# Edits at a nanobody–regulator interface, worked one at a time

The target is a metal-dependent transcriptional regulator from the Terrabacteria group, possibly only one domain of it. The binder covers a largely helical surface. At one end lie Arg18, Glu21 and Thr22; in the middle Tyr77, His80, Cys81, Ile82, Thr84, Glu85 and Ile88; then Asp93 in a loop, followed by Pro94, Arg95 and Glu98; and, near the middle, Leu120 and Glu121. The surface mixes greasy patches with many acidic side chains.

Target sequence: MSKKIYESGEMYLETILRLKETQETVRFVDIVKETKKAKSTVSQALTELKTKSFLKEGPNGELLLTKKGRKVAEDIYEKHCILTEFFIKLGVDPRIAEEDSCKFEHDISEETFQAIKKALEKGEPL

The binder is a nanobody, numbered here sequentially along the chain.

Starting binder sequence: EVQLVESGGGLVQAGGSLRLSCVASGIILDNFIAAWYRQPPGNERDWVATIGDYGDGYADSVKGRFTVSRDNAKNTLYLQMNSLEPEDTATYYCWDIRNSIWGQGTLVTVSS

Predicted complex (target, then binder):
Amino acid sequence: MSKKIYESGEMYLETILRLKETQETVRFVDIVKETKKAKSTVSQALTELKTKSFLKEGPNGELLLTKKGRKVAEDIYEKHCILTEFFIKLGVDPRIAEEDSCKFEHDISEETFQAIKKALEKGEPL
Amino acid sequence: EVQLVESGGGLVQAGGSLRLSCVASGIILDNFIAAWYRQPPGNERDWVATIGDYGDGYADSVKGRFTVSRDNAKNTLYLQMNSLEPEDTATYYCWDIRNSIWGQGTLVTVSS
């Protein structure tokens, strides 16, 4: 646990992963635009992630996930998707469901997440 | 360059049916959450229906009357609208969660 990151670090890694699905290259300005955070806040967060070996910067300023960073991003993205579908199944507007998933995905315990995932996979009425 | 294009709107009498289509390009709809919204004249966009990997969801006002589906081979989302009411009159929009993008909309008018 010597290289633990906080919830905000997970958000940035997930953001990079998501943007790469629709863009060939992801740069600092894309993260500022997507997260709507102050440039100084984003700069500090990305620097910490590079220092902790979750992220690296390519020769043209592109942001690249390391294996470690990609694993974190993929785990959070799965939680995002599962929680979003869970809230929608409860009758929540998808935009609200996604916003609320962003709030919960970093803090939900693994036990609770797996229970939600199993309930969705069973197709039980909620 | 993700794009969503809605079609199938028109004028229909109350009690009638319409099927809307949303053709996506630049993304594959398979494994994504996609949704239909509607905007009545002079109002905000309201959620109508959603399709995802674990089933579909509906707003209370359309349950039992509307059915969402998708055809992955055609990269197309559908909304089957039955038992239409004048209150269903709106511009209908397709929305993609991954890119947070909207189509241009298709107008549905339900006359009494």
């Amino acid at each position: 646990m010597s290289k633990k990151i906080y919830e905000s670090g997970e958000m940035y890694l997930e953001t990079i992963l998501r943007l790469k699905e629709t863009q060939e290259t992801v740069r600092f300005v894309d993260i500022v635009k997507e997260t709507k955070k102050a440039k100084s806040t984003v700069s500090q967060a990305l620097t910490e992630l590079k220092t902790k070996s979750f992220l690296k910067e390519g020769p043209n300023g592109e942001l690249l996930l390391t294996k470690k960073g990609r694993k974190v991003a993929e785990d959070i993205y799965e939680k995002h998707c599962i929680l979003t579908e869970f809230f929608i199944k409860l009758g929540v507007d998808p935009r609200i469901a996604e916003e609320d998933s962003c709030k919960f995905e970093h803090d939900i315990s693994e036990e609770t997440f797996q229970a939600i995932k199993k309930a969705l996979e069973k197709g039980e009425p909620l | 360059e993700v794009q969503l294009v809605e079609s199938g709107g028109g004028l229909v009498q109350a009690g009638g049916s319409l099927r809307l289509s949303c053709v996506a390009s630049g993304i594959i709809l398979d494994n994504f959450i996609a949704a239909w919204y509607r905007q009545p004249p002079g109002n905000e966009r309201d959620w109508v229906a959603t399709i995802g990997d674990y089933g579909d969801g509906y707003a209370d006002s359309v349950k039992g009357r509307f059915t969402v589906s998708r055809d992955n081979a055609k990269n197309t989302l559908y909304l089957q609208m039955n038992s239409l009411e004048p209150e269903d009159t709106a511009t209908y929009y397709c929305w993609d969660i991954r890119n947070s993008i909207w189509g241009q909309g298709t107008l549905v008018t339900v006359s009494s």

In the starting model, binder Ile33 (CDR1) packs on target Thr84, Glu85 and Ile88. In CDR2, Tyr54 lies against Ile82, Glu85, Leu120 and Glu121, and the backbones of Asp53 and Tyr54 hydrogen-bond to Glu85. In CDR3, Arg98 forms a salt bridge with Glu21 and a hydrogen bond to Tyr77, while Ile97 packs on Glu98. Framework Tyr37 and Trp47, with Trp95 of CDR3, cover the Asp93–Arg95 stretch.

Every structure and every outcome below is computed; nothing has been measured at the bench. Each mutant is compared with the template, the best design so far.

## p.Ile97Val/p.Arg98Lys

Q: Two neighbouring CDR3 residues change, each to a close relative: p.Ile97Val trims a greasy side chain, and p.Arg98Lys swaps one positive charge for another. How does the mutant compare with the template?

A: Predicted affinity is essentially unchanged, and the template stays as it is. Val97 still packs on target Glu98. Lys98 packs on Tyr77 but loses the modelled salt bridge with Glu21 and the hydrogen bond to Tyr77. The contacts alone don't show why that loss costs so little.

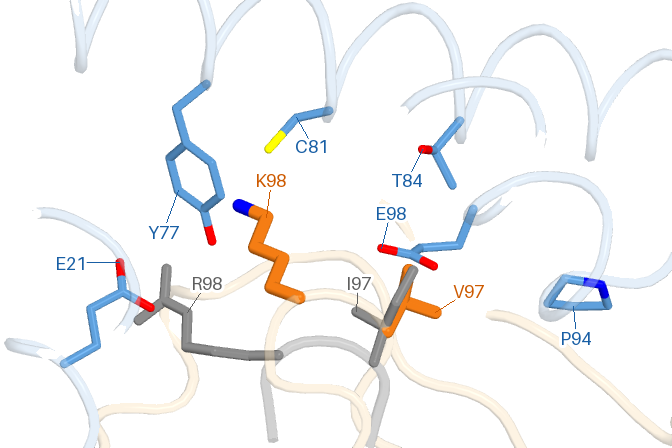
Close-up of p.Arg98Lys and p.Ile97Val with target Glu21, Tyr77, Cys81, Thr84, Pro94 and Glu98; the old side chains are gray, the new ones orange and the target's residues blue. Dashes in these pictures mark polar contacts in a single prediction; the text goes by what most predictions agree on, which may be fewer bonds.

## p.Thr50Ile/p.Gly52Lys/p.Tyr54Phe

Q: Three CDR2 edits come together: a greasier residue at 50, a long positive one at 52, and the loss of a hydroxyl at 54. What happens?

A: Predicted affinity decreases sharply, so the template is kept. There, Thr50 packs on target Ile88 and Pro94, Gly52 only grazes Glu85, and Tyr54 covers Ile82, Glu85, Leu120 and Glu121. The mutant's own pose is too uncertain to read new contacts from. Bulk at the formerly bare Gly52 may be part of the problem, but the three edits can't be separated.

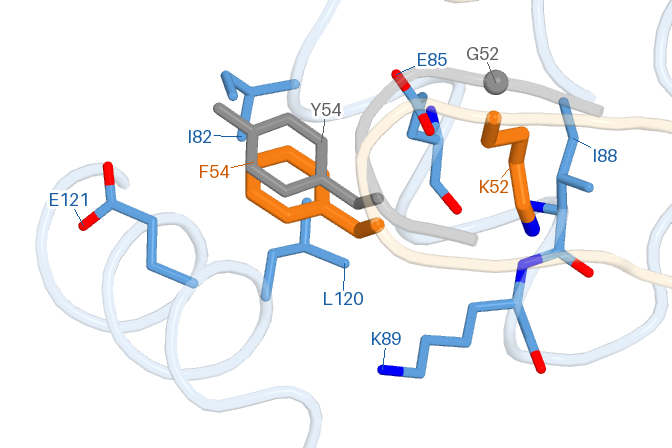
Close-up of p.Tyr54Phe and p.Gly52Lys, laid onto the template's pose, with target Ile82, Glu85, Ile88, Lys89, Leu120 and Glu121.

## p.Tyr54Glu/p.Gly55Leu

Q: Still in CDR2, an aromatic residue becomes acidic and the glycine beside it becomes leucine. Is this better or worse?

A: Much worse: predicted affinity falls by a large margin, and neither edit is carried forward. Tyr54 sits against target Glu85 and Glu121, so a negative charge there probably meets repulsion. Gly55 has only a marginal contact with Glu85. No reliable pose shows where the new side chains go.

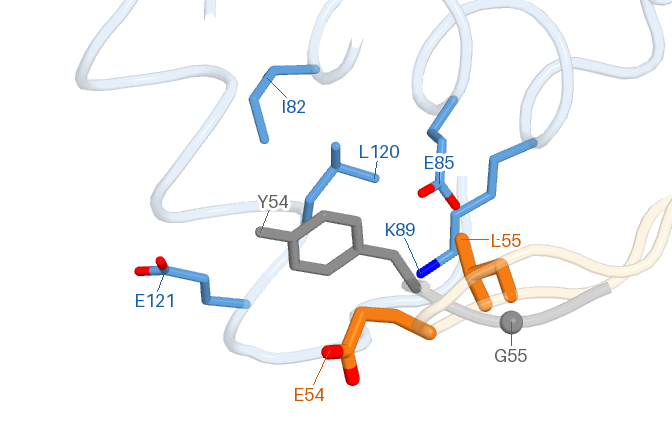
Close-up of p.Tyr54Glu and p.Gly55Leu, laid onto the template's pose, with target Ile82, Glu85, Lys89, Leu120 and Glu121.

## p.Tyr54Phe/p.Ile97Leu

Q: Here p.Tyr54Phe removes only a hydroxyl in CDR2, and p.Ile97Leu reshapes a greasy CDR3 side chain without changing its size. Do such gentle edits matter?

A: Yes. Predicted affinity is lower, and the template stands. Tyr54 packs on four target residues, two of them acidic, and Ile97 packs on Glu98. Losing the polar hydroxyl in acidic surroundings is a possible cause, but the mutant's pose is unreliable and Leu97 may share the blame.

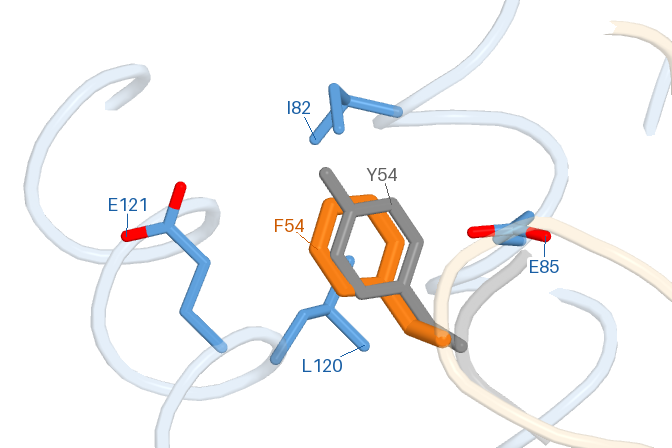
Close-up of p.Tyr54Phe with target Ile82, Glu85, Leu120 and Glu121.

## p.Ile33Tyr/p.Tyr54Ile/p.Gly55Ser

Q: An aromatic residue arrives in CDR1 at 33 while one leaves CDR2 at 54, and Gly55 gains a small polar side chain. Does the exchange balance out?

A: It doesn't: predicted affinity decreases, and all three edits are dropped. In the template, Ile33 packs on target Thr84, Glu85 and Ile88, and Tyr54 on Ile82, Glu85, Leu120 and Glu121. A larger residue at 33 may not fit the space that Ile33 fills. With no dependable pose, that remains a guess.

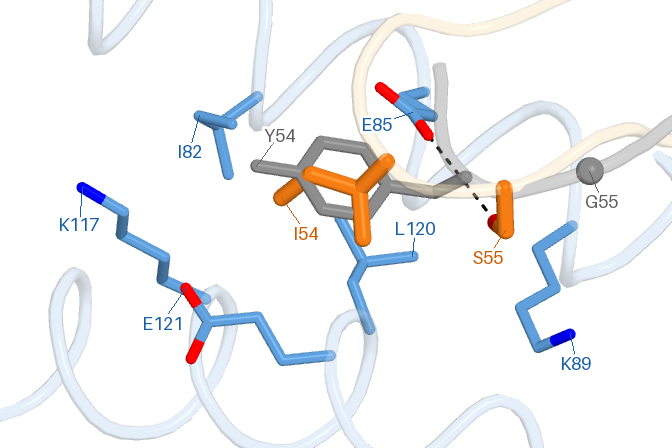
Close-up of p.Tyr54Ile and p.Gly55Ser with target Ile82, Glu85, Lys89, Lys117, Leu120 and Glu121.

## p.Ile33Gly/p.Tyr54Met/p.Ile97Val

Q: One edit falls in each CDR: p.Ile33Gly strips a side chain away, p.Tyr54Met trades an aromatic ring for a flexible chain, and p.Ile97Val shortens a greasy residue. What is the result?

A: Predicted affinity is again lower than the template's, which is retained. Glycine at 33 has no side chain with which to replace Ile33's packing on target Thr84, Glu85 and Ile88, a likely contributor. The new contacts can't be modelled with confidence, so the shares of Met54 and Val97 stay open.

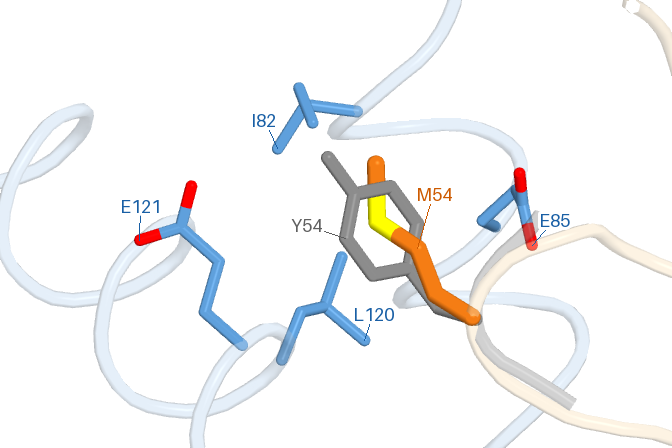
Close-up of p.Tyr54Met, laid onto the template's pose, with target Ile82, Glu85, Leu120 and Glu121.

## p.Ala35Ile/p.Asp53Glu

Q: p.Ala35Ile enlarges a small residue at the end of CDR1, and p.Asp53Glu lengthens an acidic one in CDR2 while keeping its charge. How does the mutant fare?

A: Predicted affinity drops steeply, and the template is unchanged. Ala35 lightly touches target Pro94. Asp53 hydrogen-bonds to Glu85 through its backbone, although its own negative charge lies close to that residue. Both edits add size at a close-fitting spot, which may disturb the fit, but no trustworthy pose confirms it.

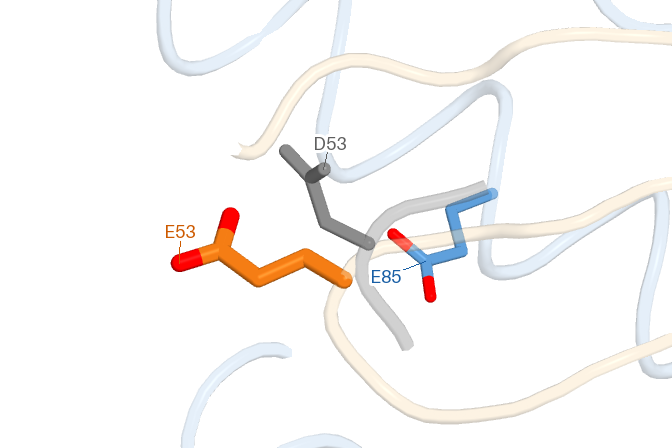
Close-up of p.Asp53Glu with target Glu85.

## p.Asp53Tyr/p.Tyr54Thr/p.Arg98Asp

Q: In CDR2, a tyrosine appears at 53 as another disappears at 54; in CDR3, p.Arg98Asp reverses a charge. What does the comparison show?

A: A large loss: predicted affinity is far lower, and nothing is kept. Arg98 pairs with target Glu21 in the template, so an aspartate there probably exchanges attraction for repulsion. Thr54 is also much smaller than the tyrosine it replaces. The pose isn't clear enough to divide the loss among the edits.

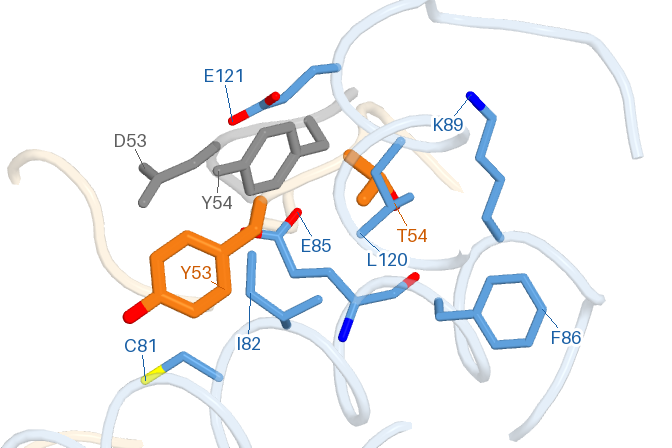
Close-up of p.Tyr54Thr and p.Asp53Tyr, laid onto the template's pose, with target Cys81, Ile82, Glu85, Phe86, Lys89, Leu120 and Glu121.

## p.Asn31His/p.Arg98Leu

Q: p.Asn31His changes a CDR1 residue that has no steady contact with the target. p.Arg98Leu replaces the positive residue of CDR3 with a greasy one. Is the charge missed?

A: Apparently not: predicted affinity increases, and both edits enter the template. Arg98's salt bridge with target Glu21 and hydrogen bond to Tyr77 disappear, and Leu98 packs on Cys81 instead. A greasy side chain may suit that patch better than a charged one. His31 still shows no steady contact, so its share is unknown.

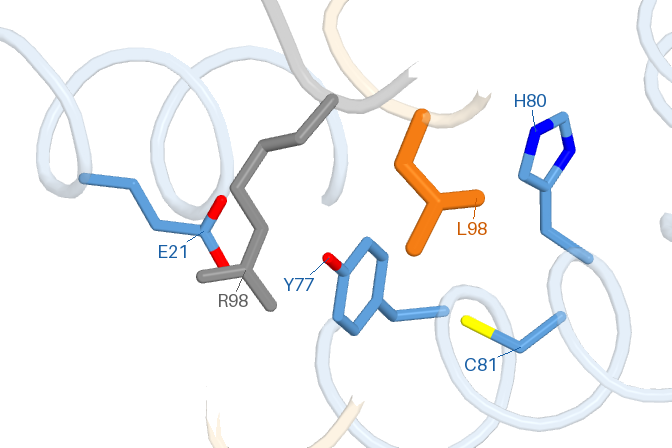
Close-up of p.Arg98Leu with target Glu21, Tyr77, His80 and Cys81.

## p.Ile33Leu/p.Asn99His

Q: Working from a template that now holds His31 and Leu98, p.Ile33Leu moves a branch within a greasy CDR1 side chain, and p.Asn99His puts an aromatic, polar ring in CDR3. What follows?

A: Predicted affinity is higher, and Leu33 and His99 join the template. Leu33 packs on target Thr84 and Glu85, where Ile33 had packed on Cys81 and Glu85. Asn99 only brushed Glu21 and Thr22; His99 hydrogen-bonds to Glu21 and packs on Thr22. The new polar contact plausibly helps, though the edits aren't tested apart.

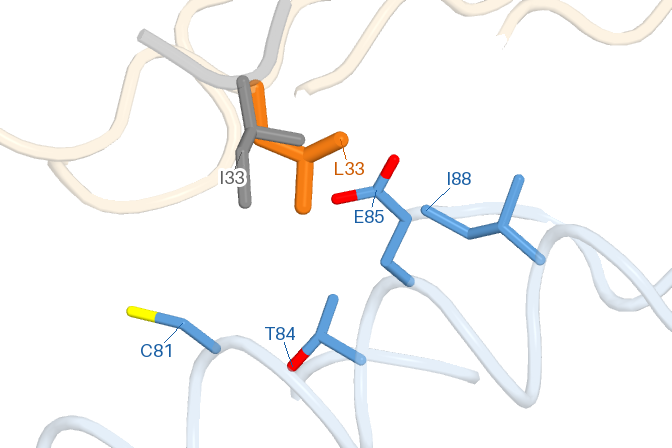
Close-up of p.Ile33Leu with target Cys81, Thr84, Glu85 and Ile88.

## p.Leu29Ser/p.Tyr54His/p.Ile97Val

Q: p.Leu29Ser makes a greasy CDR1 residue small and polar, p.Tyr54His exchanges one polar aromatic for another in CDR2, and p.Ile97Val trims CDR3. Where does this lead?

A: Predicted affinity increases by a large margin, and all three edits are carried forward. Ser29, at a position that had no steady contact, packs on and hydrogen-bonds to target Glu21, and the backbone of neighbouring Ile28 bonds to Glu21's backbone. His54 keeps the backbone bond to Glu85 and adds another hydrogen bond to it, still packing on Glu85, Leu120 and Glu121 but no longer on Ile82. Val97 keeps Glu98 and loses Pro94. The added polar contacts with acidic residues are a reasonable explanation, but no single edit can claim the gain.

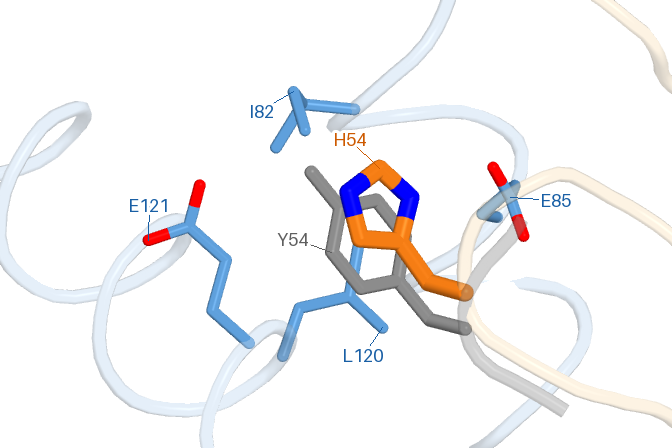
Close-up of p.Tyr54His with target Ile82, Glu85, Leu120 and Glu121.

## p.Gly52Lys/p.His99Lys

Q: Two lysines are added to the updated template, one in CDR2 and one in CDR3, both near acidic target residues. Does more positive charge help?

A: Predicted affinity is far lower, and the template stays put. Lys99 does gain a salt bridge with target Glu21, and Lys52 packs on Glu85, Ile88 and Lys89. Yet CDR1 loses Ile27's packing on Thr22 and the hydrogen bonds of Ile28 and Ser29 to Glu21. Lys52 also sits beside the like-charged Lys89, which may count against it.

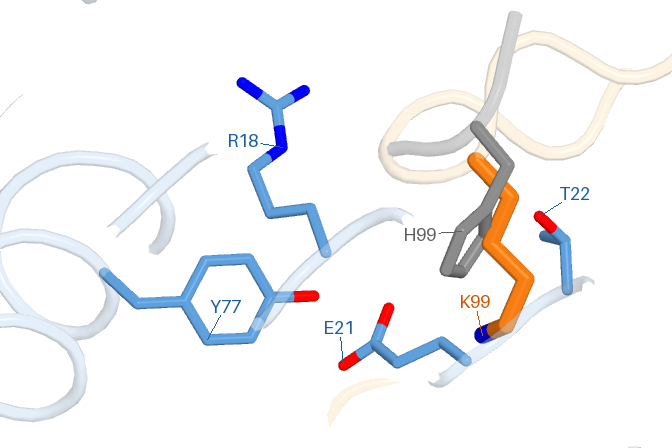
Close-up of p.His99Lys with target Arg18, Glu21, Thr22 and Tyr77.

## p.Ile28Asn/p.Gly57Val

Q: p.Ile28Asn turns a greasy CDR1 residue polar, and p.Gly57Val adds a greasy side chain late in CDR2. Which way does the prediction move?

A: Hardly at all: predicted affinity is about the same, and neither edit is adopted. Asn28 preserves the backbone-to-backbone hydrogen bond with target Glu21, which may be why the change is tolerated. Val57 newly packs on Ile88 and Lys89, and Tyr37 gains a hydrogen bond to Arg95, without visible benefit.

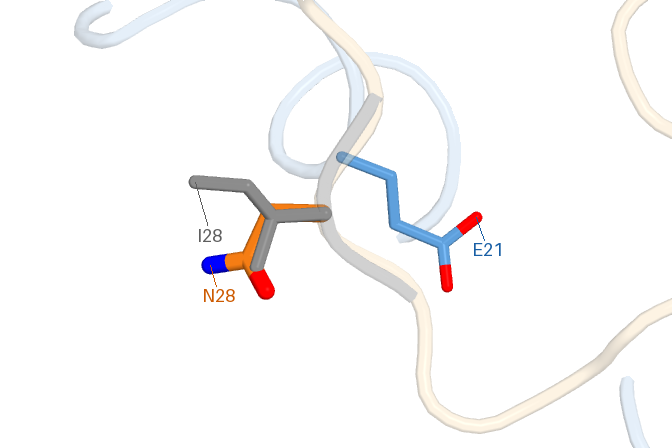
Close-up of p.Ile28Asn with target Glu21.

## p.Ile27Pro/p.His31Tyr

Q: Both edits are in CDR1: a proline at 27 and a larger aromatic at 31. Does the loop accept them?

A: Predicted affinity falls sharply, and the template is kept. Pro27 merely grazes target Glu21, where Ile27 packed on Thr22. Tyr31 keeps Cys81 and gains a hydrogen bond to Glu85 but gives up Tyr77. The bonds from Ile28 and Ser29 to Glu21 vanish too. Proline restricts the backbone, so it may disturb this stretch, though Tyr31 could contribute.

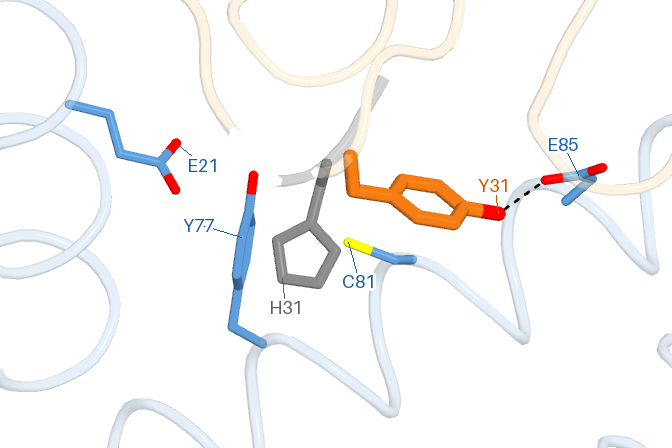
Close-up of p.His31Tyr with target Glu21, Tyr77, Cys81 and Glu85.

## p.Ile28Pro/p.Asp30Asn/p.Gly52Ile

Q: Proline now appears at 28, Asp30 loses its charge, and Gly52 in CDR2 becomes a greasy, branched residue. What is the outcome?

A: Predicted affinity is much lower, and no edit survives. Ile28 bonds to target Glu21 backbone to backbone; proline, which lacks a backbone N–H and is rigid, may well disrupt that. Asp30 and Gly52 make only marginal contacts, with Glu21 and Glu85. The mutant's pose is too doubtful to settle the matter.

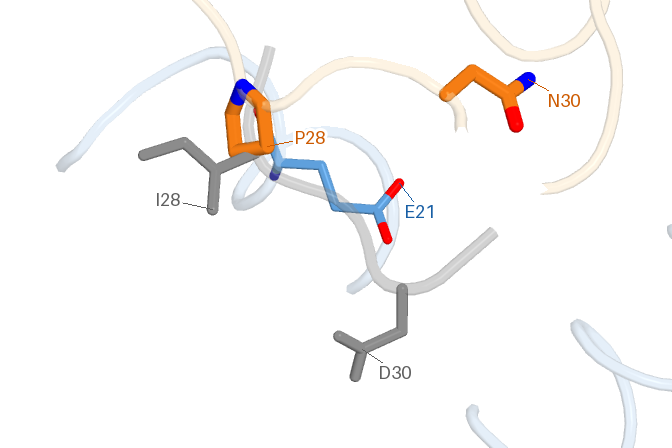
Close-up of p.Ile28Pro and p.Asp30Asn, laid onto the template's pose, with target Glu21.

## p.Leu33Tyr/p.Asp53Tyr/p.His54Leu

Q: Tyrosines enter CDR1 at 33 and CDR2 at 53, while His54 becomes greasy. Can the interface absorb this?

A: Not according to the model: predicted affinity decreases greatly, and the template is unaltered. Tyr33 keeps target Glu85 and Ile88 but loses Thr84. Tyr53 retains its backbone bond to Glu85. Leu54 also keeps its backbone bond, but loses the histidine's other hydrogen bond to Glu85 and its packing on Glu121. Losing that polar contact may matter, among other changes.

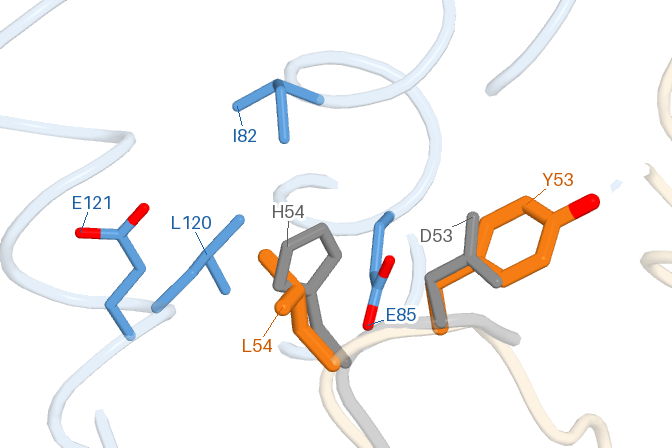
Close-up of p.His54Leu and p.Asp53Tyr with target Ile82, Glu85, Leu120 and Glu121.

## p.Ser29Thr/p.Gly52Arg

Q: p.Ser29Thr adds one methyl group in CDR1 and keeps the hydroxyl; p.Gly52Arg puts a long, positive side chain in CDR2. What does the pair do?

A: Predicted affinity drops by a large margin, and the template remains. Ser29 packs on and hydrogen-bonds to target Glu21, while Gly52 barely meets Glu85. The bulk of Arg52 is the more drastic change and may dominate, but no firm pose is available to check.

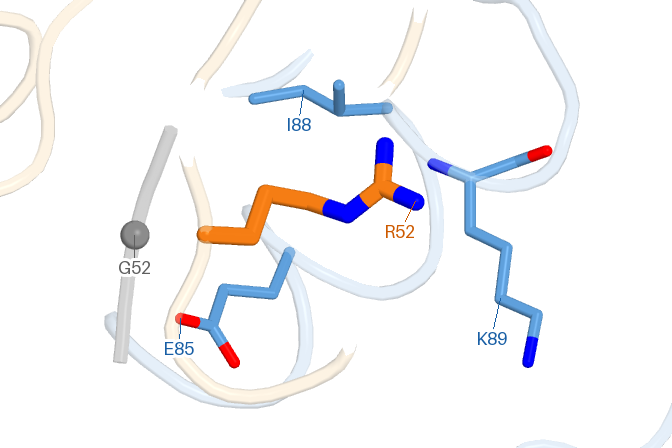
Close-up of p.Gly52Arg with target Glu85, Ile88 and Lys89.

## p.Leu33Arg/p.His54Glu

Q: p.Leu33Arg places a positive charge in CDR1, and p.His54Glu a negative one in CDR2. Do they find partners?

A: Only in part, and predicted affinity is far lower, so neither is kept. Arg33 forms a salt bridge with target Glu85 but loses the packing on Thr84 and Ile88. Glu54 has backbone bonds to Glu85 and Lys89, yet loses the side chain's hydrogen bond to Glu85 and the contact with Glu121. Its charge probably sits poorly beside those acids. Ser29 also loses Glu21.

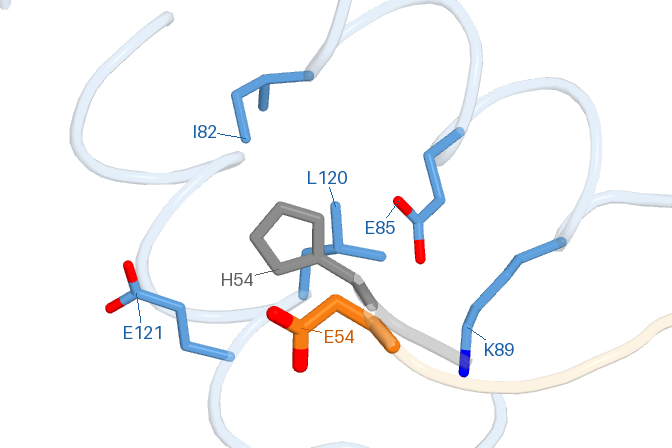
Close-up of p.His54Glu with target Ile82, Glu85, Lys89, Leu120 and Glu121.

## The design that remains

The best design overall is the p.Leu29Ser/p.Tyr54His/p.Ile97Val mutant, which also carries His31, Leu33, Leu98 and His99. Its predicted affinity is far higher than the starting binder's, and its modelled interface is confident.

Final binder sequence: EVQLVESGGGLVQAGGSLRLSCVASGIISDHFLAAWYRQPPGNERDWVATIGDHGDGYADSVKGRFTVSRDNAKNTLYLQMNSLEPEDTATYYCWDVLHSIWGQGTLVTVSS

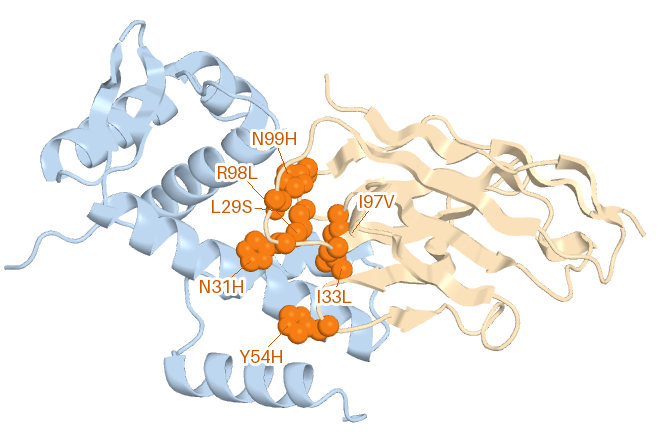
The whole final complex, with the target pale blue, the binder pale orange and the side chains that differ from the start shown as orange spheres.

## What this target wants from a binder

The predictions favor a binder that meets the target's acidic residues with small or aromatic polar groups and its greasy patches with compact, greasy side chains. In CDR1, position 33 calls for a medium-sized greasy residue: leucine is in the best design, while mutants with tyrosine, glycine or arginine there all rank lower, always alongside other edits. Ser29 and the backbone of Ile28 reach Glu21. Asparagine at 28 is tolerated, but mutants with proline at 27 or 28 lose heavily.

In CDR2, position 54 favors a polar aromatic. Histidine is in the best design, and every mutant with a greasy, acidic or small residue there falls behind, though never as a lone edit. Gly52 is best left bare, since lysine, isoleucine and arginine all appear in sharply worse mutants. Asp53 is also best kept, despite its charge near Glu85.

In CDR3, leucine at 98 packs on Cys81, and histidine at 99 meets Glu21 and Thr22. Lysine at 98 is roughly neutral beside Val97, whereas aspartate there belongs to a much weaker mutant. Valine at 97 is acceptable, its results following its companions. Framework Tyr37 and Trp47, with Trp95, cover Asp93, Pro94 and Arg95 and are never edited here, so their importance is untested.

The main thing to avoid is judging an edit by one new contact: Lys99 and Arg33 both gain salt bridges in mutants that lose far more than they win. Because edits come in groups, these lessons are tendencies in the predictions, and whether any of these designs really binds remains unknown.